Scientist: A cysteine sits on a helix among hydrophobic side chains, with acidic residues nearby. That is the site on our target, a RidA family protein from Agromyces tardus, and the binder is a nanobody, numbered sequentially along its chain.

The target sequence is: MGGQVPSPVGFPGDATVRRIADVTITIDTASVDEGGRFVHADDAVAQLCLALVRLEAELTARGLGLSDVVRMRVLAVDPNEAAELADLALERFQPIGAAPEIRCLHVGRMTSPGMLVALSADVTDTTLDREPDESDHEPKD

The starting nanobody is: QVQLQESGGGLVQAGGSLRLSCAASGNIRLYDFLGWYRQAPGKEREFVAAISNKGSTNYADSVKGRFTISRDNAKNTVYLQMNSLKPEDTAVYYCASIVANYWGQGTQVTVSS

The predicted pose of the binder on its target:
């Protein structure tokens, strides 16, 4: 009874547990050009804009779009700009009728001098439901 | 509301130049980062150039050195000077508020061989 392994009899839930496939991926973007160089130092709005452009480009390369973003974190070093940056990010989604959850998170520092904002987006990747050949295994249930 | 109106498109021979304009009206905050995208028939829309209200610019690699974006904040207008045009630059060019995802109606640029 006491110090036994906590594998008690009766995980009734495990016997009946339905698996739910998680097709969510995370895409992180920042204000970098096509060569990977940080640009727009000290300009938070420009950095946010380019990070959004790069997010959309990455989604497009995967056959996805901004409508597939379910959640986004706006990482910002200046808490006084946080609300405006989150509002600007949200306005990117309004014309397509999307409503991802958007939060702005304060961070103490970024990877490059003059970097003020970065994005982390959780995306439903519906292309993982495609079966290109027999070697892929679909999630059960 | 925000309105973006493009102008300056047209037909030009390869090697020629065009200047596109984008006049913006409405809330000035939404014009903090303006830019241009283009879409050729049957292709995905692609980024061309953008400029912040502080004058910081960014270009697609395919247009660097040939295109110049600029802005006149007093007129809320953004310009795209396109030099050394090539047939692959043929597309509908859209002005956009990059952050707010507001788009103009587009202006056709056609570059003949």
């Amino acid at each position: 009874m006491g110090g036994q392994v906590p594998s008690p009899v009766g995980f009734p839930g495990d016997a009946t547990v339905r698996r739910i496939a998680d097709v969510t991926i995370t895409i992180d973007t920042a204000s970098v050009d096509e060569g990977g160089r940080f640009v727009h130092a000290d300009d938070a709005v420009a950095q946010l804009c380019l990070a959004l452009v790069r997010l959309e480009a990455e989604l497009t390369a995967r056959g996805l779009g901004l409508s597939d973003v379910v959640r986004m974190r706006v990482l910002a070093v200046d808490p006084n700009e946080a609300a405006e940056l989150a509002d600007l990010a949200l306005e990117r989604f309004q014309p397509i009728g999307a409503a991802p959850e958007i939060r702005c998170l304060h961070v103490g520092r970024m990877t490059s001098p003059g970097m003020l904002v970065a994005l982390s987006a959780d995306v439903t990747d519906t292309t993982l439901d495609r079966e290109p050949d027999e070697s892929d295994h679909e999630p059960k249930d | 509301q925000v309105q973006l109106q493009e102008s300056g498109g047209g037909l030009v021979q390869a090697g020629g130049s065009l200047r596109l304009s984008c006049a913006a009206s409405g809330n000035i905050r939404l014009y903090d980062f303006l830019g241009w995208y283009r879409q050729a028939p049957g292709k995905e829309r692609e980024f061309v150039a953008a400029i912040s209200n502080k004058g910081s610019t960014n270009y697609a690699d395919s247009v660097k050195g040939r295109f110049t974006i600029s802005r006149d904040n007093a007129k809320n207008t953004v310009y795209l000077q396109m030099n050394s045009l090539k047939p692959e630059d043929t597309a509908v060019y859209y002005c956009a508020s990059i952050v707010a995802n507001y788009w103009g109606q587009g202006t056709q640029v056609t570059v003949s061989s």

Colleague: All structures and binding effects here are computed, and none is measured. Initially, the nanobody's CDR1 and CDR3 loops meet that cysteine, C49, while CDR2 lies against target H40 and D43.

Scientist: Would F33→K + N58→G + A100→Y in the nanobody leave binding unaffected?

Colleague: No, predicted binding drops, so the start remains the incumbent, our best so far. F33 rests on target A46 and C49, N58 meets target H40, and A100 grazes target R92 and P95. The variant cannot be placed reliably, though lysine plausibly suits that hydrophobic patch poorly.

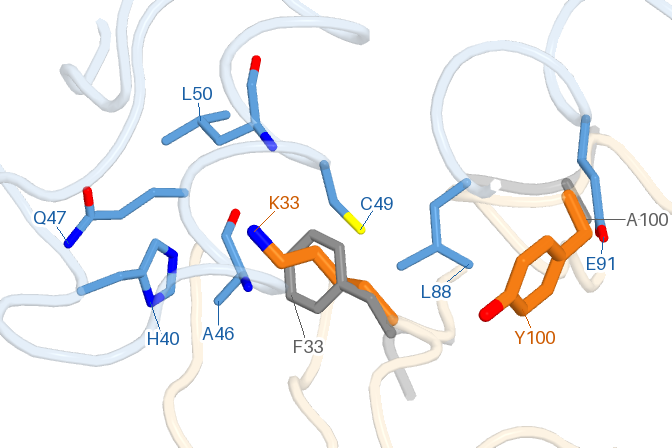
F33→K + A100→Y overlaid on the earlier pose near target A46, C49 and E91, with old side chains gray, new ones orange and target residues blue. Here and below, any dashes link polar atoms that lie close in one sampled model; only those that persist from model to model count as bonds in the text.

Scientist: What does S52→T + K54→L do to binding?

Colleague: It impairs predicted binding. In the incumbent, S52 hydrogen-bonds to target D43 and K54 lies against it. Removing a positive charge beside that acid may hurt, but no dependable pose shows what either replacement does.

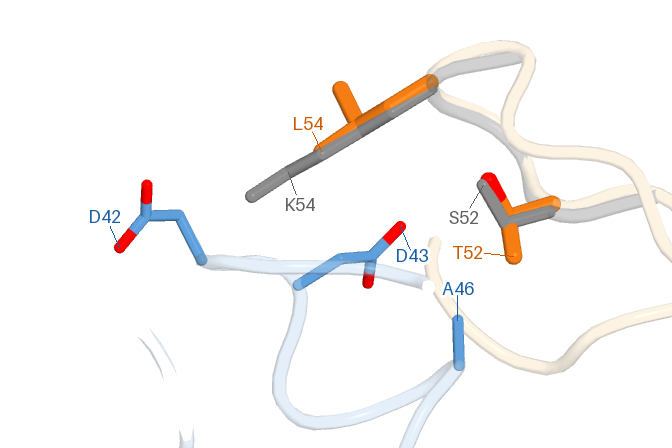
S52→T + K54→L overlaid on the earlier pose near target D42, D43 and A46.

Scientist: How should F33→L rank against the incumbent?

Colleague: Above it in the predictions, so it becomes the incumbent. Leucine keeps this CDR1 position against target A46 and C49, while binder N58 gains contact with target V39. A smaller aliphatic group may fit the helix better than a ring.

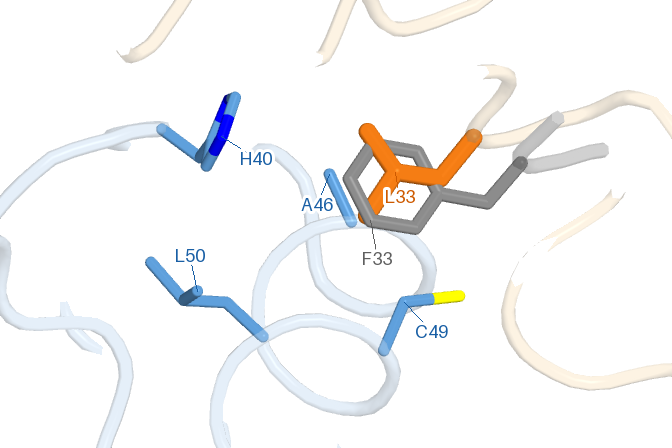
F33→L beside target A46, C49 and L50.

Scientist: Is binding unaffected by D32→Y + L33→V + N58→D?

Colleague: No, it is predicted to fall. The incumbent's D32 touches target V45, L33 covers target A46 and C49, and N58 meets target V39 and H40. The new pose is uncertain, so repulsion between the added aspartate and target D33 is only a guess.

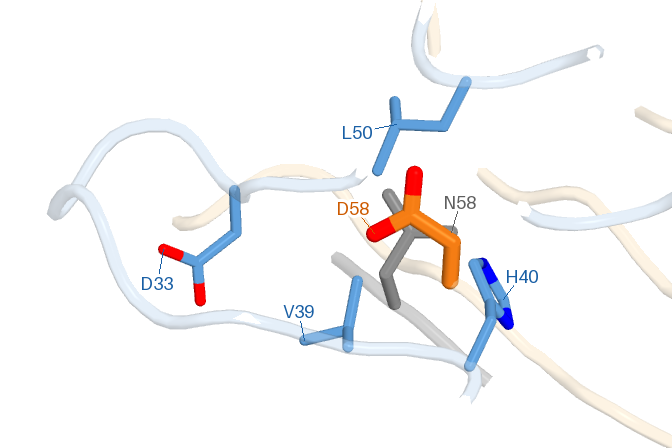
N58→D near target D33, V39 and H40.

Scientist: Explain what L30→S + L33→V + N58→Y does.

Colleague: It weakens modelled binding. Serine loses L30's faint touch on target E91, valine contacts target V45 and C49, and tyrosine trades target V39 and H40 for D33 and L50. Binder I98 also reaches target C49. These contacts do not single out a cause.

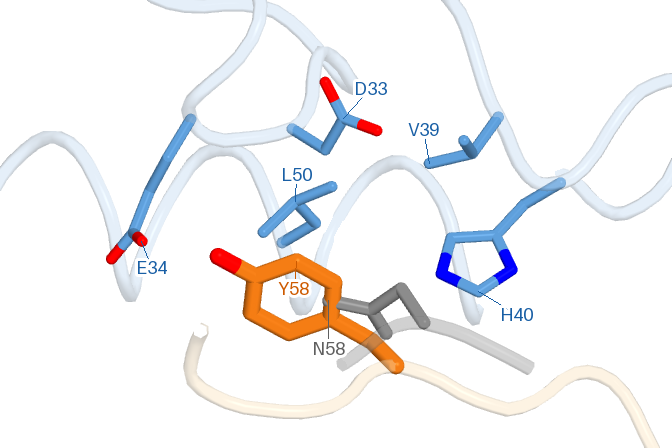
N58→Y among target D33, V39, H40 and L50.

Scientist: Where does N58→Q + I98→R rank?

Colleague: Above the incumbent in predicted binding, and both mutations carry forward. Glutamine keeps target V39 and exchanges H40 for D33, while arginine in CDR3 leans on target V53 as isoleucine did. The pose shifts: binder V99 gains a backbone hydrogen bond to target R92 but leaves L88, and binder N101 loosens from R92. Neither mutation can be credited alone.

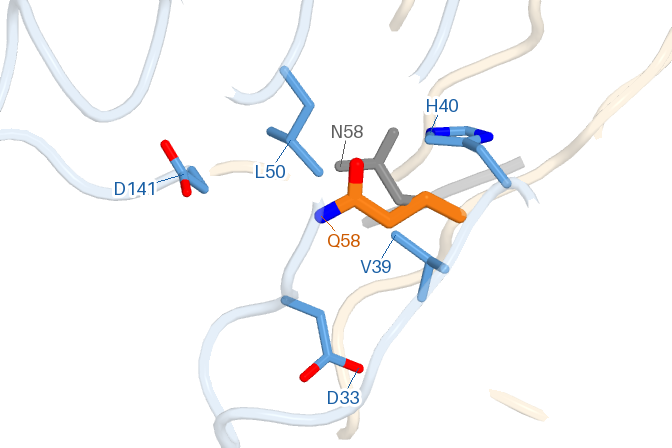
N58→Q near target D33, V39 and H40.

Scientist: Would Y31→K + D32→V + N101→F leave binding as it is?

Colleague: No, computed binding declines. Valine reaches target V45 and phenylalanine target V53 and R92, but lysine gives up Y31's contact with target L88. Binder V99 also loses its hydrogen bond and packing with R92. The losses may outweigh the new hydrophobic contacts.

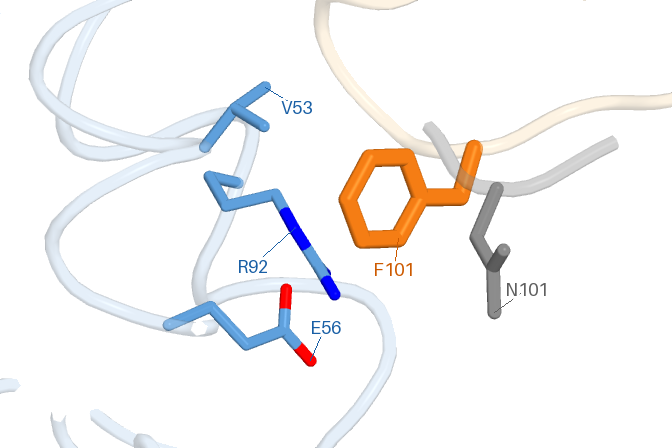
N101→F near target V53, E56 and R92.

Scientist: What is the effect of D32→K + S52→R + S56→H?

Colleague: Predicted binding suffers badly. D32 only brushes target C49, but in CDR2, S52 and S56 hydrogen-bond to target D43 and H40 respectively. Bulky replacements may crowd these short polar contacts, although the variant has no trustworthy pose.

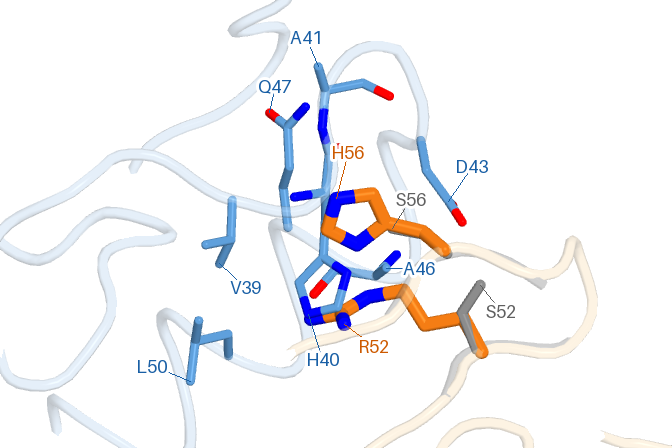
S52→R + S56→H overlaid on the earlier pose near target H40, D43 and A46.

Scientist: How does S56→F alone compare with the incumbent?

Colleague: It ranks far below in predicted binding. Serine nestles against target H40 and D43, whereas phenylalanine is much larger and has no hydroxyl for hydrogen bonding. Either difference could matter, since the variant's placement is unresolved.

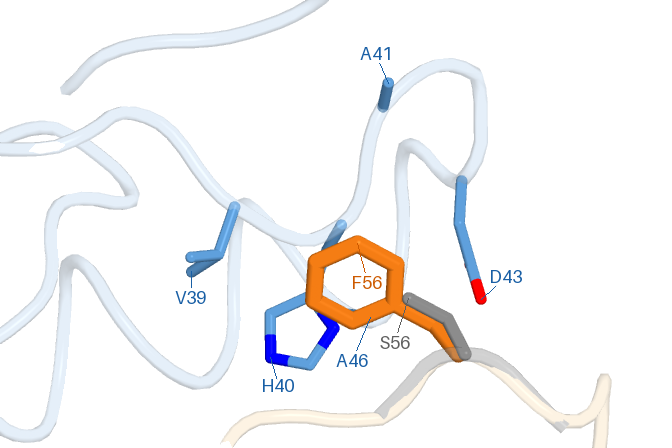
S56→F overlaid on the earlier pose near target H40 and D43.

Scientist: Is it true that Y31→P + S56→G + N101→V makes no difference?

Colleague: No, expected binding drops sharply, with no reliable pose. The mutations remove side chains that contact target L88, bond to H40 and skim R92, respectively. Glycine cannot crowd anything, so smallness may not suffice at binder position 56, though the other mutations could also be responsible.

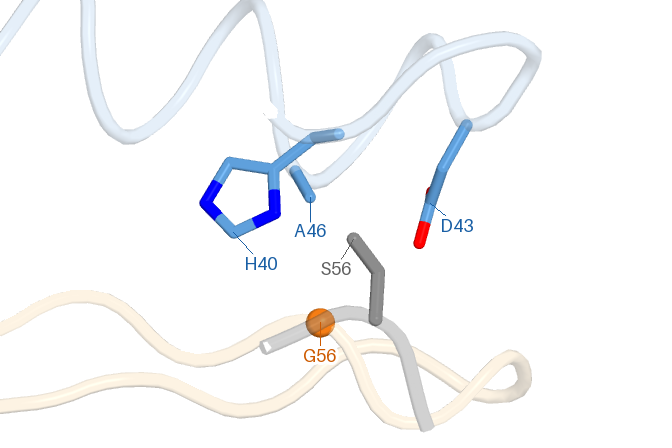
S56→G near target H40, D43 and A46.

Scientist: What does Y31→T + D32→L + L33→V do?

Colleague: It greatly enhances predicted binding and becomes the incumbent. Threonine lets go of target L88, but L32 now spans target V45 and L88, putting a hydrophobic group where an acid was. V33 covers target V45, A46 and C49, where leucine met C49 and L50.

The pose shifts too. Binder R29 gains a salt bridge to target D87, L30 settles against target E91, and R98 replaces V99 in backbone bonding to target R92. Packing is lost between S56 and target H40, and between Q58 and target D33. V33 also appears in two lower-ranked designs, so its value may depend on its neighbours.

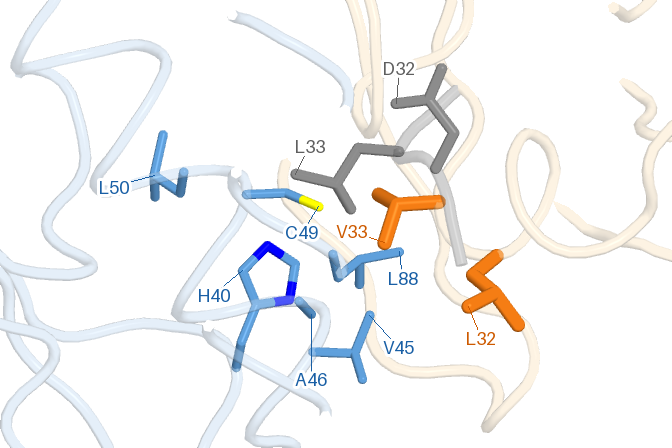
D32→L + L33→V beside target V45, A46, C49 and L88.

Scientist: How should V33→F + Q58→E + V99→L be ranked?

Colleague: Far below the incumbent, by prediction. Phenylalanine loses target V45, glutamate swaps target V39 and L50 for a hydrogen bond to H40, and leucine keeps target C49 and L88 but loses E91. Binder L32 also leaves target L88, and R29 touches it while losing target D87. Larger side chains may disturb the fit of CDR1.

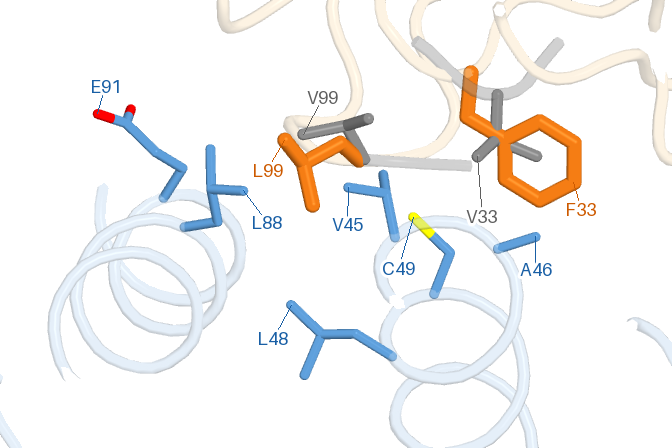
V33→F + V99→L near target V45, C49, L88 and E91.

Scientist: Would binding be unaffected by S56→P?

Colleague: No, it is predicted to fall steeply. The incumbent's serine hydrogen-bonds to both target H40 and D43. Proline still touches D43 but makes neither bond. It has no hydroxyl or backbone NH and restricts the loop, which suggests that contact alone is insufficient here.

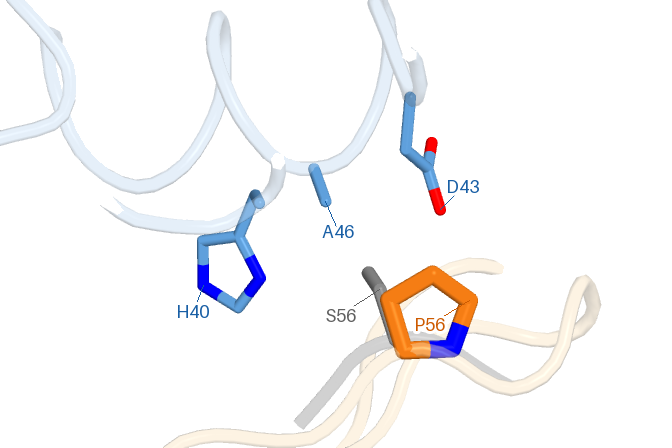
S56→P beside target H40, D43 and A46.

Scientist: Explain the effect of L30→P + S56→E.

Colleague: It severely impairs modelled binding, and the pose is undetermined. Proline replaces a leucine that rests on target E91, while glutamate replaces the hydrogen-bonding serine beside target D43. Like charges could repel there, but this pair does not isolate that effect.

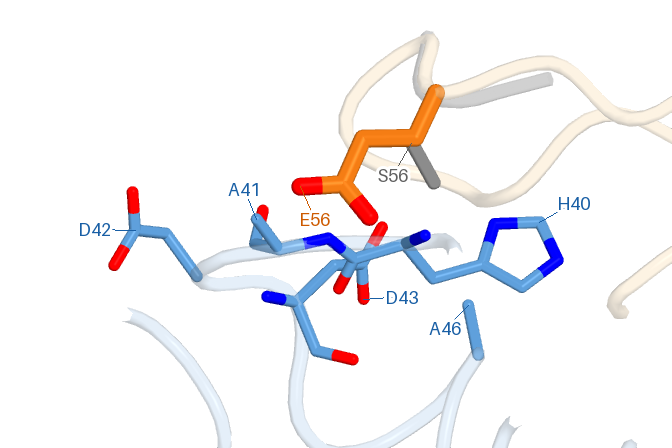
S56→E overlaid on the earlier pose near target H40, D42 and D43.

Scientist: Where does R98→M stand against the incumbent?

Colleague: Below it in predicted binding. Methionine keeps the backbone bond to target R92 but loses V53. Elsewhere, binder R29, V33 and S56 lose links to target D87, A46 and H40 respectively, although Q58 bonds to target H40 and N101 meets target R92. Arginine may help hold the wider pose.

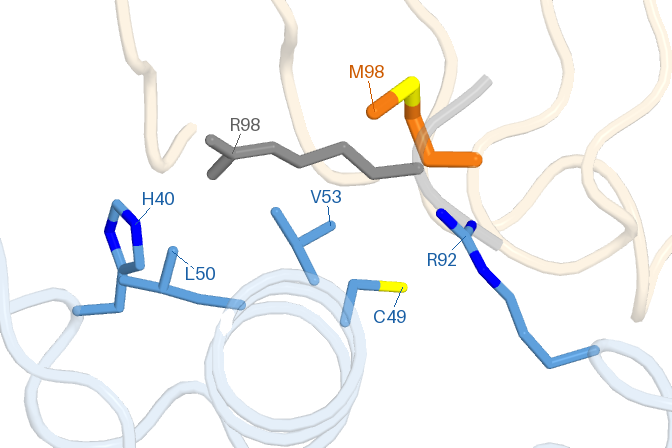
R98→M near target V53 and R92.

Scientist: Is it true that K54→R leaves binding unaffected?

Colleague: Yes, essentially, in the predictions, so the incumbent stays. Both positive side chains lie against target D43. Arginine adds a hydrogen bond to the backbone of target D42, without evident benefit.

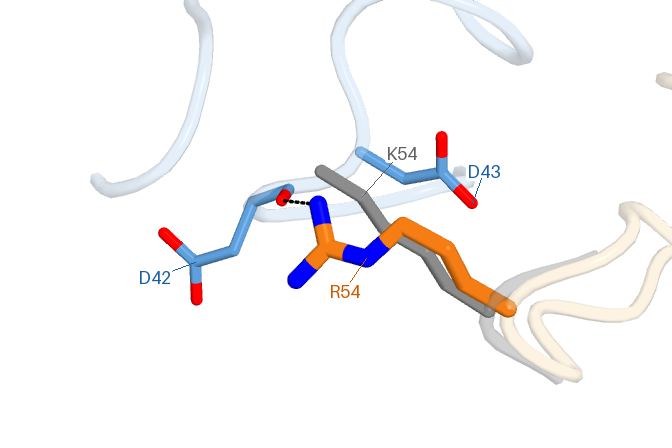
K54→R beside target D42 and D43.

Scientist: What does L32→F do to binding?

Colleague: It leaves predicted binding about the same, and leucine is retained. Both residues span target V45 and L88, suggesting that this position accepts either hydrophobic shape.

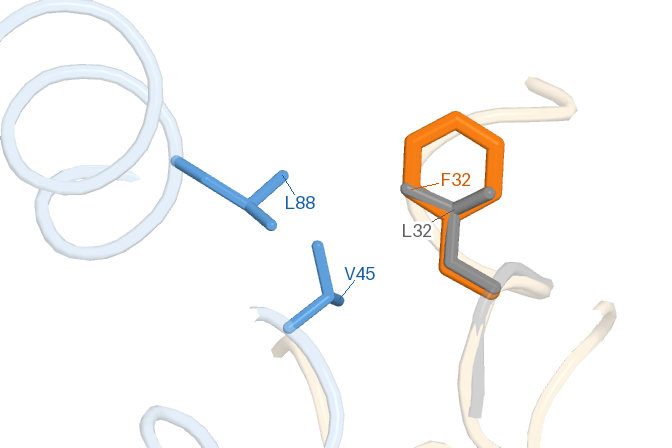
L32→F beside target V45 and L88.

Scientist: Which design is best overall?

Colleague: The one carrying Y31→T + D32→L + F33→V + N58→Q + I98→R relative to the start. Its predicted binding is far better, and its interface is modelled with confidence.

Its sequence is: QVQLQESGGGLVQAGGSLRLSCAASGNIRLTLVLGWYRQAPGKEREFVAAISNKGSTQYADSVKGRFTISRDNAKNTVYLQMNSLKPEDTAVYYCASRVANYWGQGTQVTVSS

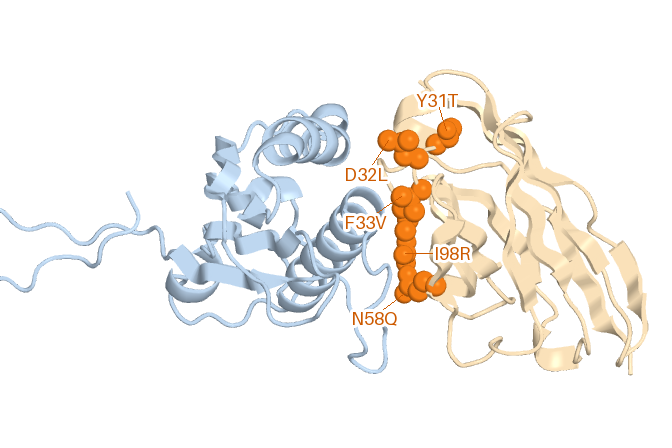
The final complex, with the target pale blue, the binder pale orange and side chains that differ from the start as orange spheres.

Scientist: What does this target want from a binder?

Colleague: The predictions favor hydrophobic cover for target V45, A46, C49 and L88: leucine or phenylalanine at binder position 32, a compact aliphatic residue at 33, and V99 alongside. At target H40 and D43 they favor small hydrogen-bonding side chains, with S56 best supported and S52 beside it, plus lysine or arginine at 54.

Around that core, binder R29 pairs with target D87 and E91, Q58 rests on target V39 and L50, and R98 links target V53 and R92. Framework D61 and K64 form salt bridges to target R37 and D33, though both also sit near like charges and no mutation probes them.

Above all, the predictions argue against replacing binder S56. They also disfavor methionine at 98, phenylalanine at 33 and, less certainly, acids at 58, which appear only alongside other mutations.